The binder covered a patch of holo-[acyl-carrier-protein] synthase from Veillonellaceae made up of strands, a helix and the adjoining loops. Methionines and aromatic side chains gave this surface a largely nonpolar middle, with charged residues to either side. Everything concluded here about structure and binding came from computational predictions, not measurements.

Target sequence: MRCGIDIVQISRIEDMSMNHEKSLSRFFTEREIMYCRQRVRGQYASLAGIFAAKEAFFKALGTGFRKGKWTEVEIDHTDMGAPFFVFYGYYNQTAMALSGYMPALSISHDGDYAVAQVVWEIS

Starting binder, a nanobody, numbered sequentially along its chain: EVQLVESGGGLVQPGRSLTLSCAASGFTVSDYSMGWYRQAPGKQRELVAAINRGDIYYADSVKGRFTISRDNAKNSIYLQMNSLRPEDTALYYCAANNARIDRRFYWGQGTQVTVSS

Predicted complex (target, then binder):
Amino acid sequence: MRCGIDIVQISRIEDMSMNHEKSLSRFFTEREIMYCRQRVRGQYASLAGIFAAKEAFFKALGTGFRKGKWTEVEIDHTDMGAPFFVFYGYYNQTAMALSGYMPALSISHDGDYAVAQVVWEIS
Amino acid sequence: EVQLVESGGGLVQPGRSLTLSCAASGFTVSDYSMGWYRQAPGKQRELVAAINRGDIYYADSVKGRFTISRDNAKNSIYLQMNSLRPEDTALYYCAANNARIDRRFYWGQGTQVTVSS
């Protein structure tokens, strides 16, 4: 069993979005950006939660981000809003090599902070 | 019950082509991340090609030679393998996942591809 947790300041993500717009596409997929923009209030809280989820995943890996792209780790949501991982490329191969299961994910935010937790069975 | 059944493997000469098929039951292939993986003797299983919501990925070693496709009417995915090389010799698996549904990775039993002179 592995875990990872990360906390992200929402205002940091807002600043990145407004002042370093090209950086968004480095960290977020188009689907993630569109999902967050459709949330008229909480756009940046949702982006911060997604960023925290990717960081929590890299911590659960134990290596951090090494190669591939941040956009190979995508967070999608159920109709009820529950987050889950979708992997591509290098991180899909890495996840498959470590476990017979996708990592479990939870995201929350309050005030200027978003937090994400990953819990993952390693087989 | 989720099942994945691969077919189309065989013994072929270098430079020839094969088409692998993976028939899925118990779920709709368009709802899942689907992929082809391979494992050569003594090596780790590696991702070869994947398709999810129209996004397609290929490992560098197969780009330009292999093509993944999905047929929703037959609930199947395919791997067209052209210009086969001895290094492509492996057991090829179909795999599926959708963490929206459950966190388990699902695997077929595999189909052997052997590329030999």
């Amino acid at each position: 069993m592995r875990c990872g947790i990360d906390i992200v300041q929402i205002s940091r993500i807002e600043d990145m979005s407004m002042n370093h717009e090209k950086s968004l596409s480095r960290f977020f997929t188009e689907r993630e950006i569109m999902y967050c923009r459709q949330r008229v209030r909480g756009q940046y809280a949702s982006l911060a939660g997604i960023f925290a989820a990717k960081e929590a995943f890299f911590k659960a890996l134990g290596t951090g981000f090494r190669k591939g792209k941040w956009t190979e780790v995508e967070i999608d949501h159920t109709d009820m809003g529950a987050p889950f991982f979708v992997f591509y490329g290098y991180y899909n191969q890495t996840a498959m090599a470590l476990s017979g299961y996708m990592p479990a994910l939870s995201i929350s935010h309050d005030g200027d902070y978003a937090v994400a937790q990953v819990v993952w069975e390693i087989s | 019950e989720v099942q994945l059944v691969e077919s189309g493997g065989g013994l072929v000469q270098p430079g020839r082509s094969l088409t692998l098929s993976c028939a899925a039951s118990g779920f709709t292939v368009s709802d899942y991340s689907m992929g082809w993986y391979r494992q050569a003797p003594g090596k780790q299983r590696e991702l070869v090609a994947a398709i999810n919501r129209g996004d397609i990925y290929y490992a560098d070693s197969v780009k330009g030679r292999f093509t993944i496709s999905r047929d929703n009417a037959k609930n199947s995915i395919y791997l067209q393998m052209n210009s086969l090389r001895p290094e492509d010799t492996a057991l090829y698996y179909c795999a599926a996942n959708n963490a929206r549904i459950d966190r388990r990775f699902y695997w077929g039993q595999g189909t052997q591809v052997t590329v030999s002179s």

At the start, binder framework residues Tyr37, Leu47 and Trp107 rested on the target helix carrying Asn92, Gln93 and Met96. The binder's CDR2 loop met target Tyr88, Gly89, Arg31 and Asp76, while its CDR3 loop covered target Phe84 and formed backbone hydrogen bonds with Gly100 and Met102. Each trial made substitutions in the best binder so far, called the reference, and was compared with it.

Trial 1. With Phe105Arg introduced into CDR3, binding was predicted to stay about the same. The phenylalanine had lain against target Met96 and the loop from Ser99 to Met102. Arginine kept only Met96 and Gly100, including the backbone hydrogen bond, while binder Asn97 picked up target Met102. The ring's wider coverage apparently added little. The starting design remained the reference.

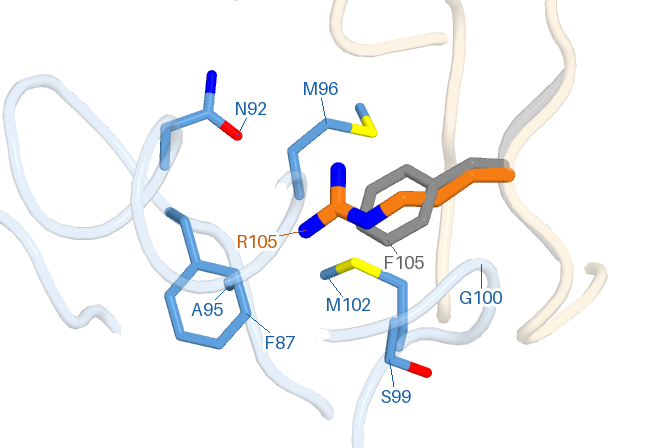
Phe105Arg near target Met96, Gly100 and Met102, with the old side chain gray, the new one orange and target residues blue. Throughout, dashed lines are the polar contacts of just the one model drawn; a bond that most other predictions lack is treated as absent in the text.

Trial 2. Predicted binding after Arg53Leu deteriorated sharply. This CDR2 arginine had formed a salt bridge with target Asp76, despite lying close to the positive target Arg31. The variant could not be placed reliably, so the importance of the lost charge pairing was only an inference.

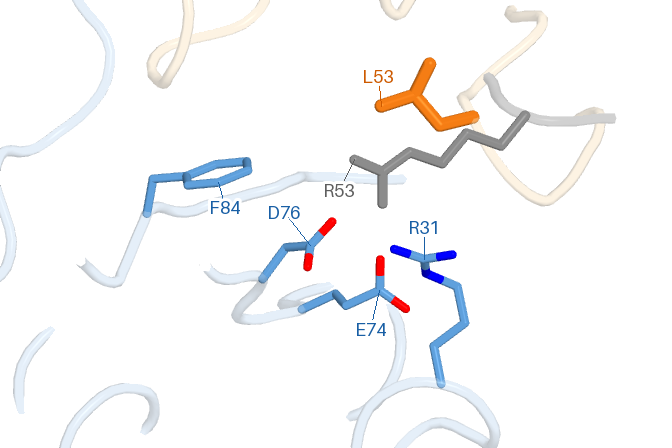
Arg53Leu overlaid on the earlier pose, with target Arg31, Glu74 and Asp76.

Trial 3. For Asn52Ala, the direction of predicted binding was upward. Both side chains touched target Tyr88, and a methyl group may have suited that ring better than an amide, which is costly to remove from water. Binder Arg53 also settled against target Asp76, while binder Arg100 lost its hydrogen bond to the target His77 backbone. Ala52 was carried forward.

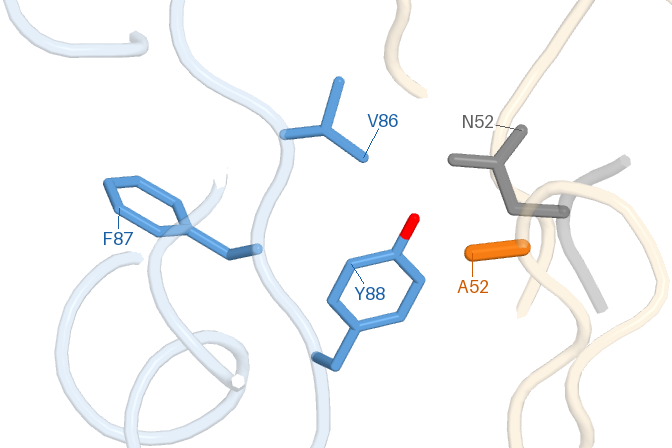
Asn52Ala beside target Val86, Phe87 and Tyr88.

Trial 4. With Arg100Tyr in CDR3, binding was expected to weaken greatly. Arginine had rested on target Thr78 and Phe84, and the variant gave no dependable pose. A rigid ring was perhaps a poor replacement for the flexible, charged chain.

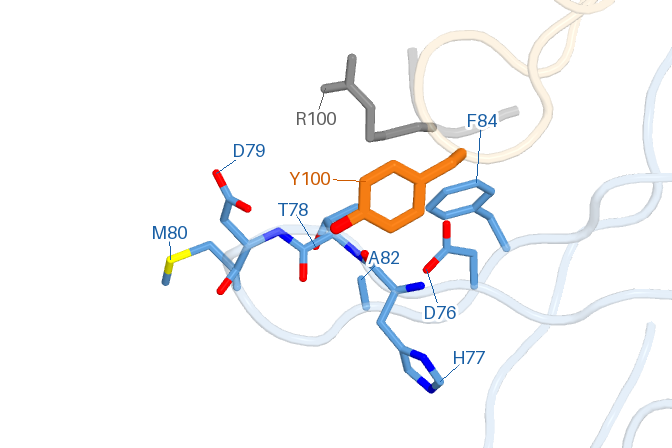
Arg100Tyr overlaid on the earlier pose, with target Asp76, Thr78 and Phe84.

Trial 5. Modelled binding after Arg100Gln/Arg103His deteriorated markedly. Glutamine preserved the contacts with target Thr78 and Phe84. Histidine kept the backbone pairing with target Met102 but lost a second hydrogen bond to it, the packing against Met102 and Ala104, and the salt bridge to Glu121. The cost could not be divided between the two substitutions.

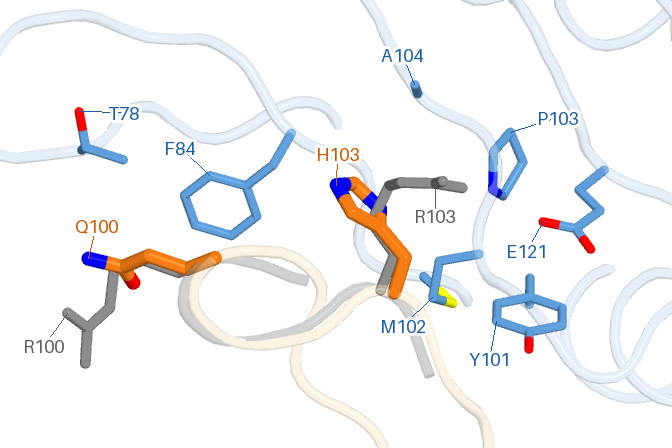
Arg100Gln/Arg103His with target Thr78, Phe84, Met102 and Glu121.

Trial 6. For Asn97Asp/Arg104Ser, predicted binding moved steeply downward. Binder Asn97 had touched target Met102, and binder Arg104 had lain on target Tyr101. No trustworthy pose emerged. Placing a charge beside methionine or uncovering the tyrosine could each have contributed.

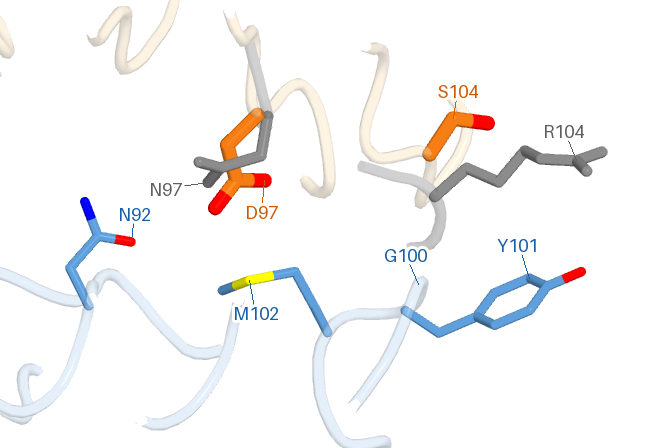
Asn97Asp/Arg104Ser overlaid on the earlier pose, with target Tyr101 and Met102.

Trial 7. Once Arg100Val was introduced, binding was predicted to be much weaker. The binder's placement became uncertain, leaving nothing firm to compare with arginine's contacts on target Thr78 and Phe84. Together with the tyrosine result, this suggested that a hydrophobic surface alone was insufficient here.

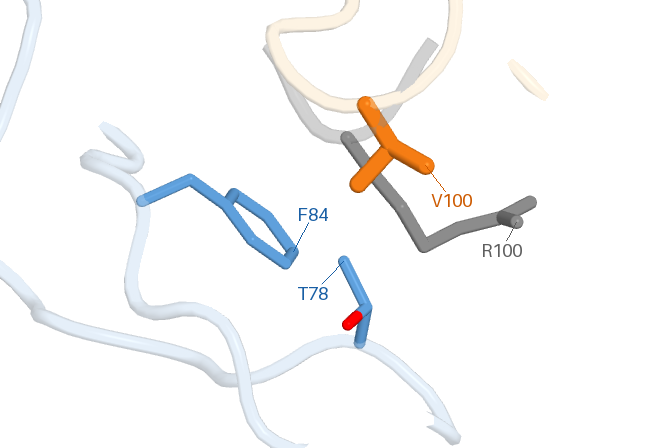
Arg100Val beside target Thr78 and Phe84.

Trial 8. Computed binding after Asn97Ser deteriorated. Asparagine had packed against target Met102, which the shorter serine scarcely reached, and binder Phe105 lost touch with target Ser99. The substitution probably loosened packing along this loop.

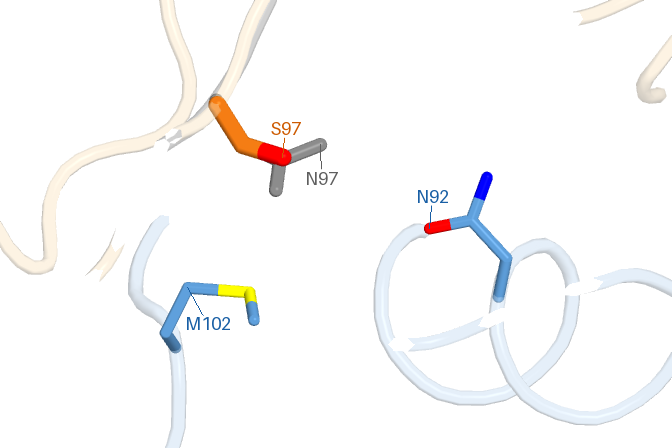
Asn97Ser with target Asn92 and Met102.

Trial 9. For Phe105Ile, the direction of predicted binding was strongly upward. Isoleucine gave up target Ala95 and Ser99 but retained Met96, Gly100, Tyr101 and Met102, along with the backbone hydrogen bond. No new contact explained the gain, though a compact branched chain may have fitted between the methionines better than phenylalanine or arginine. This variant became the reference.

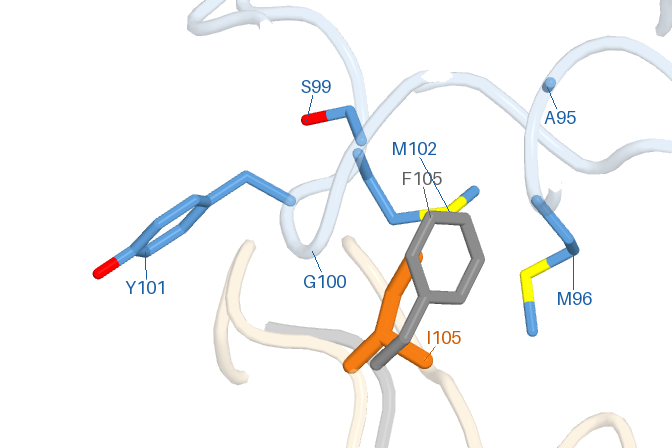
Phe105Ile among target Met96, Gly100, Tyr101 and Met102.

Trial 10. With Ala99Ile/Arg104Leu introduced, binding was expected to weaken severely. The binder's alanine had sat against target Phe84 and Met102, and its arginine against target Tyr101. The variant had no reliable pose, and possible crowding at position 99 could not be separated from the loss of arginine at 104.

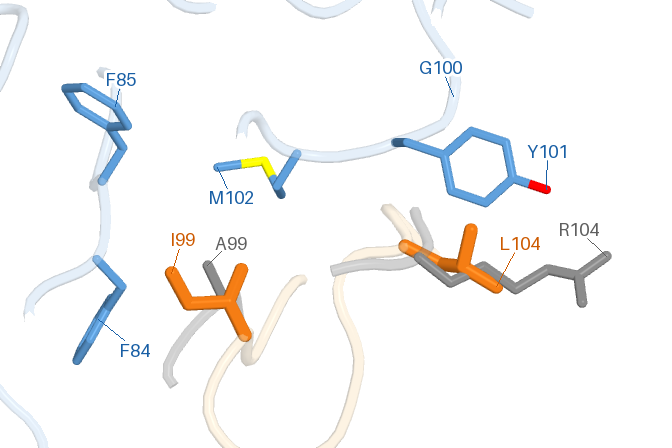
Ala99Ile/Arg104Leu with target Phe84, Tyr101 and Met102.

Trial 11. Predicted binding after Arg53Phe/Arg100Tyr deteriorated greatly. Phenylalanine exchanged salt bridges to target Glu74 and Asp76 for packing on Phe84 and Val86. Tyrosine kept target Phe84 and added Thr78 and Ala82, while binder Ala99 lost its Phe84 contact. The new packing seemingly did not repay the losses, although Arg100Tyr alone had already been very damaging.

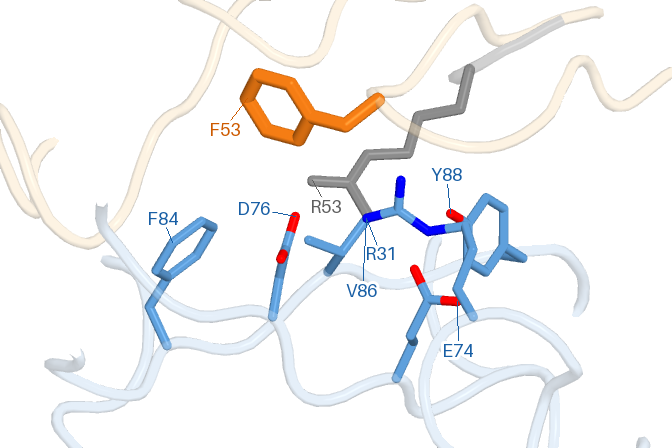
Arg53Phe with target Arg31, Glu74, Asp76, Phe84 and Val86.

Trial 12. For Arg103Met, predicted binding showed no clear movement. Methionine lost the salt bridge to target Glu121 and one hydrogen bond to Met102, but kept the backbone pairing and lay along target Met102, Pro103 and Ala104. Nonpolar packing plausibly offset the lost polar contacts. The reference kept Arg103.

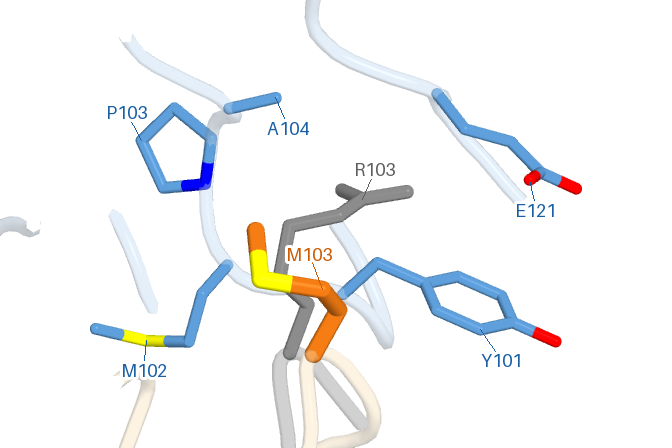
Arg103Met with target Met102, Pro103, Ala104 and Glu121.

Trial 13. With Ser33Asn/Tyr57Gln introduced, binding was predicted to improve. In CDR1, residue 33 only grazed target Val86 before and after. In CDR2, tyrosine had rested on target Gly89, whereas glutamine packed against Tyr88 and hydrogen-bonded to Asn92 and the Gly89 backbone. Binder Leu47 also gained a backbone hydrogen bond to target Gln93, and binder Asp55 a salt bridge to target Arg31. The added polar contacts offered a likely explanation, but neither substitution was tested alone. Both entered the reference.

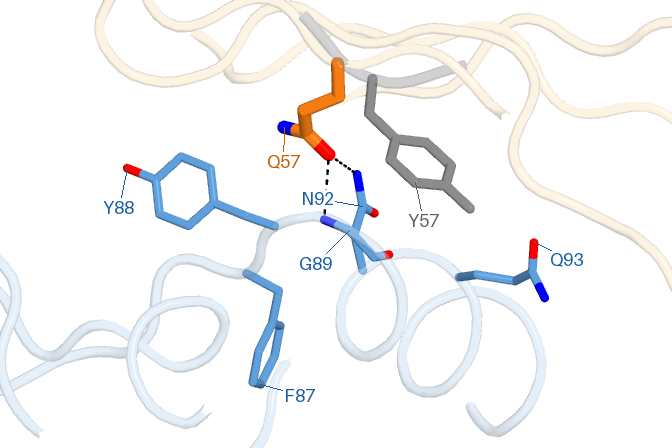
Tyr57Gln beside target Tyr88, Gly89 and Asn92.

Trial 14. Modelled binding after Arg104His deteriorated. Histidine still touched target Tyr101, but binder Asp55 lost its salt bridge and binder Leu47 its contact with target Asn92. A long cationic side chain may have suited the tyrosine ring better than a short, mostly neutral one.

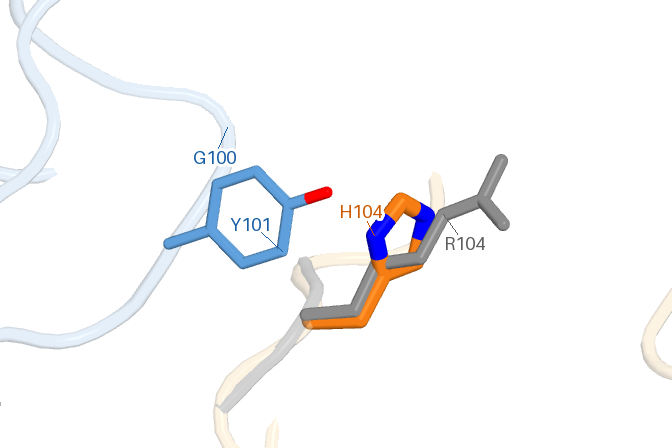
Arg104His beside target Gly100 and Tyr101.

Trial 15. For Ile105Phe, the direction of predicted binding was sharply downward. The restored ring regained target Ser99 and kept isoleucine's contacts, while binder Leu47 lost target Asn92. This reversal supported the inference from trial 9 that fit mattered more here than breadth of contact.

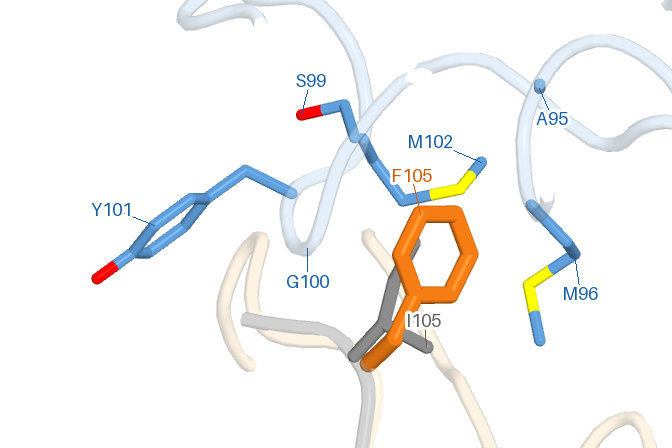
Ile105Phe among target Met96, Ser99, Tyr101 and Met102.

Trial 16. With Asn97His/Arg103Leu in place, binding was expected to weaken. Histidine kept target Met102 and added Met96. Leucine retained the backbone pairing and touched target Met102 and Ala104, but lost the Glu121 salt bridge and the second hydrogen bond. Methionine had tolerated those same losses, so the contacts did not identify the cause.

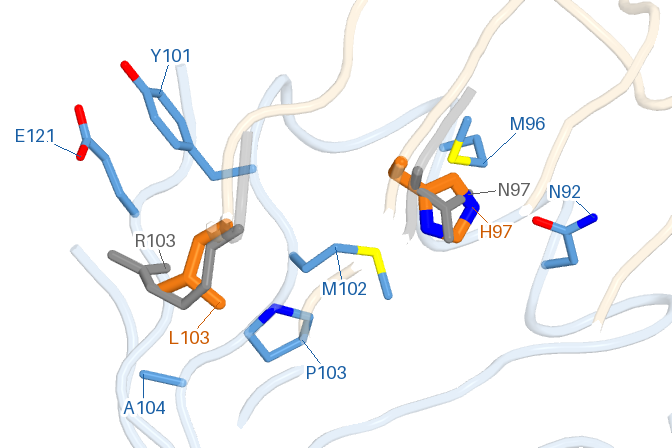
Asn97His/Arg103Leu with target Met96, Met102, Ala104 and Glu121.

Trial 17. Computed binding after Ala99Val remained comparable. Valine touched target Phe84 and Met102 just as alanine had, suggesting room for a little more bulk but no reward for it. The reference kept Ala99.

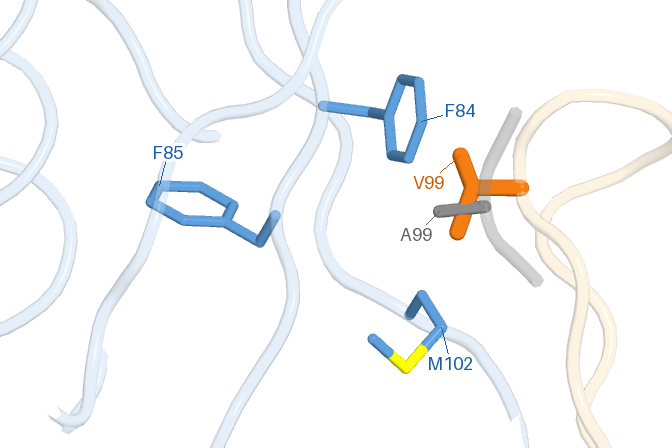
Ala99Val with target Phe84, Phe85 and Met102.

Trial 18. For Arg53Pro, predicted binding fell steeply. Proline lost the salt bridges to target Glu74 and Asp76 and found no consistent partner. The binder shifted, gaining contacts on the target helix but breaking the hydrogen bond from its Tyr37 to target Asn92. Both the missing charge and proline's backbone constraint may have contributed.

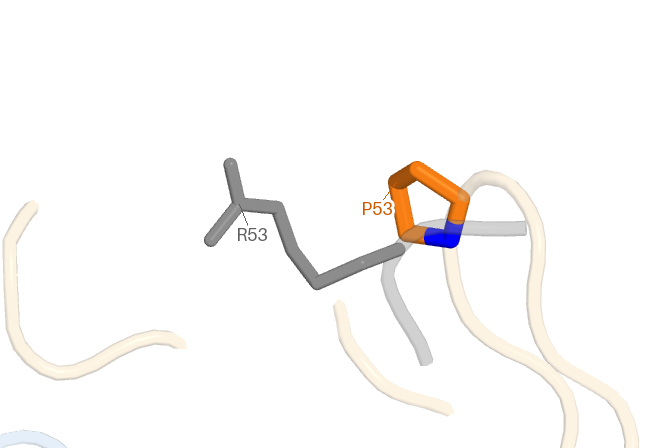
Arg53Pro with the old binder overlaid on the new pose and no target residue near enough to draw.

The best design was the one from trial 13. It carried Ser33Asn/Asn52Ala/Tyr57Gln/Phe105Ile, had a confidently modelled interface, and was predicted to bind far better than the start.

Final sequence: EVQLVESGGGLVQPGRSLTLSCAASGFTVSDYNMGWYRQAPGKQRELVAAIARGDIQYADSVKGRFTISRDNAKNSIYLQMNSLRPEDTALYYCAANNARIDRRIYWGQGTQVTVSS

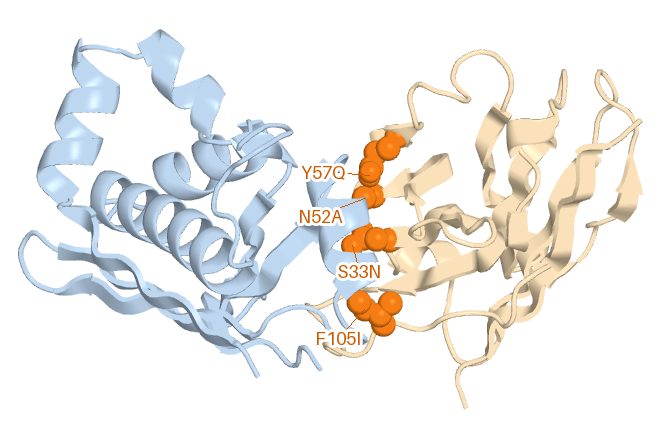
The final complex, with the target pale blue, the binder pale orange and side chains that differ from the start as orange spheres.

Overall, the predictions favored a binder whose CDR3 paired its backbone with target Gly100 and Met102 while its framework covered the helix. On the binder, they preferred isoleucine to phenylalanine at 105, asparagine to serine at 97, and arginine at 104 against target Tyr101. Binder position 99 accepted a small nonpolar residue, alanine or valine, and 103 a long flexible one, arginine or methionine. Near target Tyr88, they favored a small Ala52 and a hydrogen-bonding Gln57, the latter tested only alongside Asn33. The changes they most consistently disfavored were replacements of binder Arg53, which paired with target Glu74 and Asp76, and of binder Arg100, which lay on target Phe84. Every variant lacking either arginine was predicted to bind far more weakly.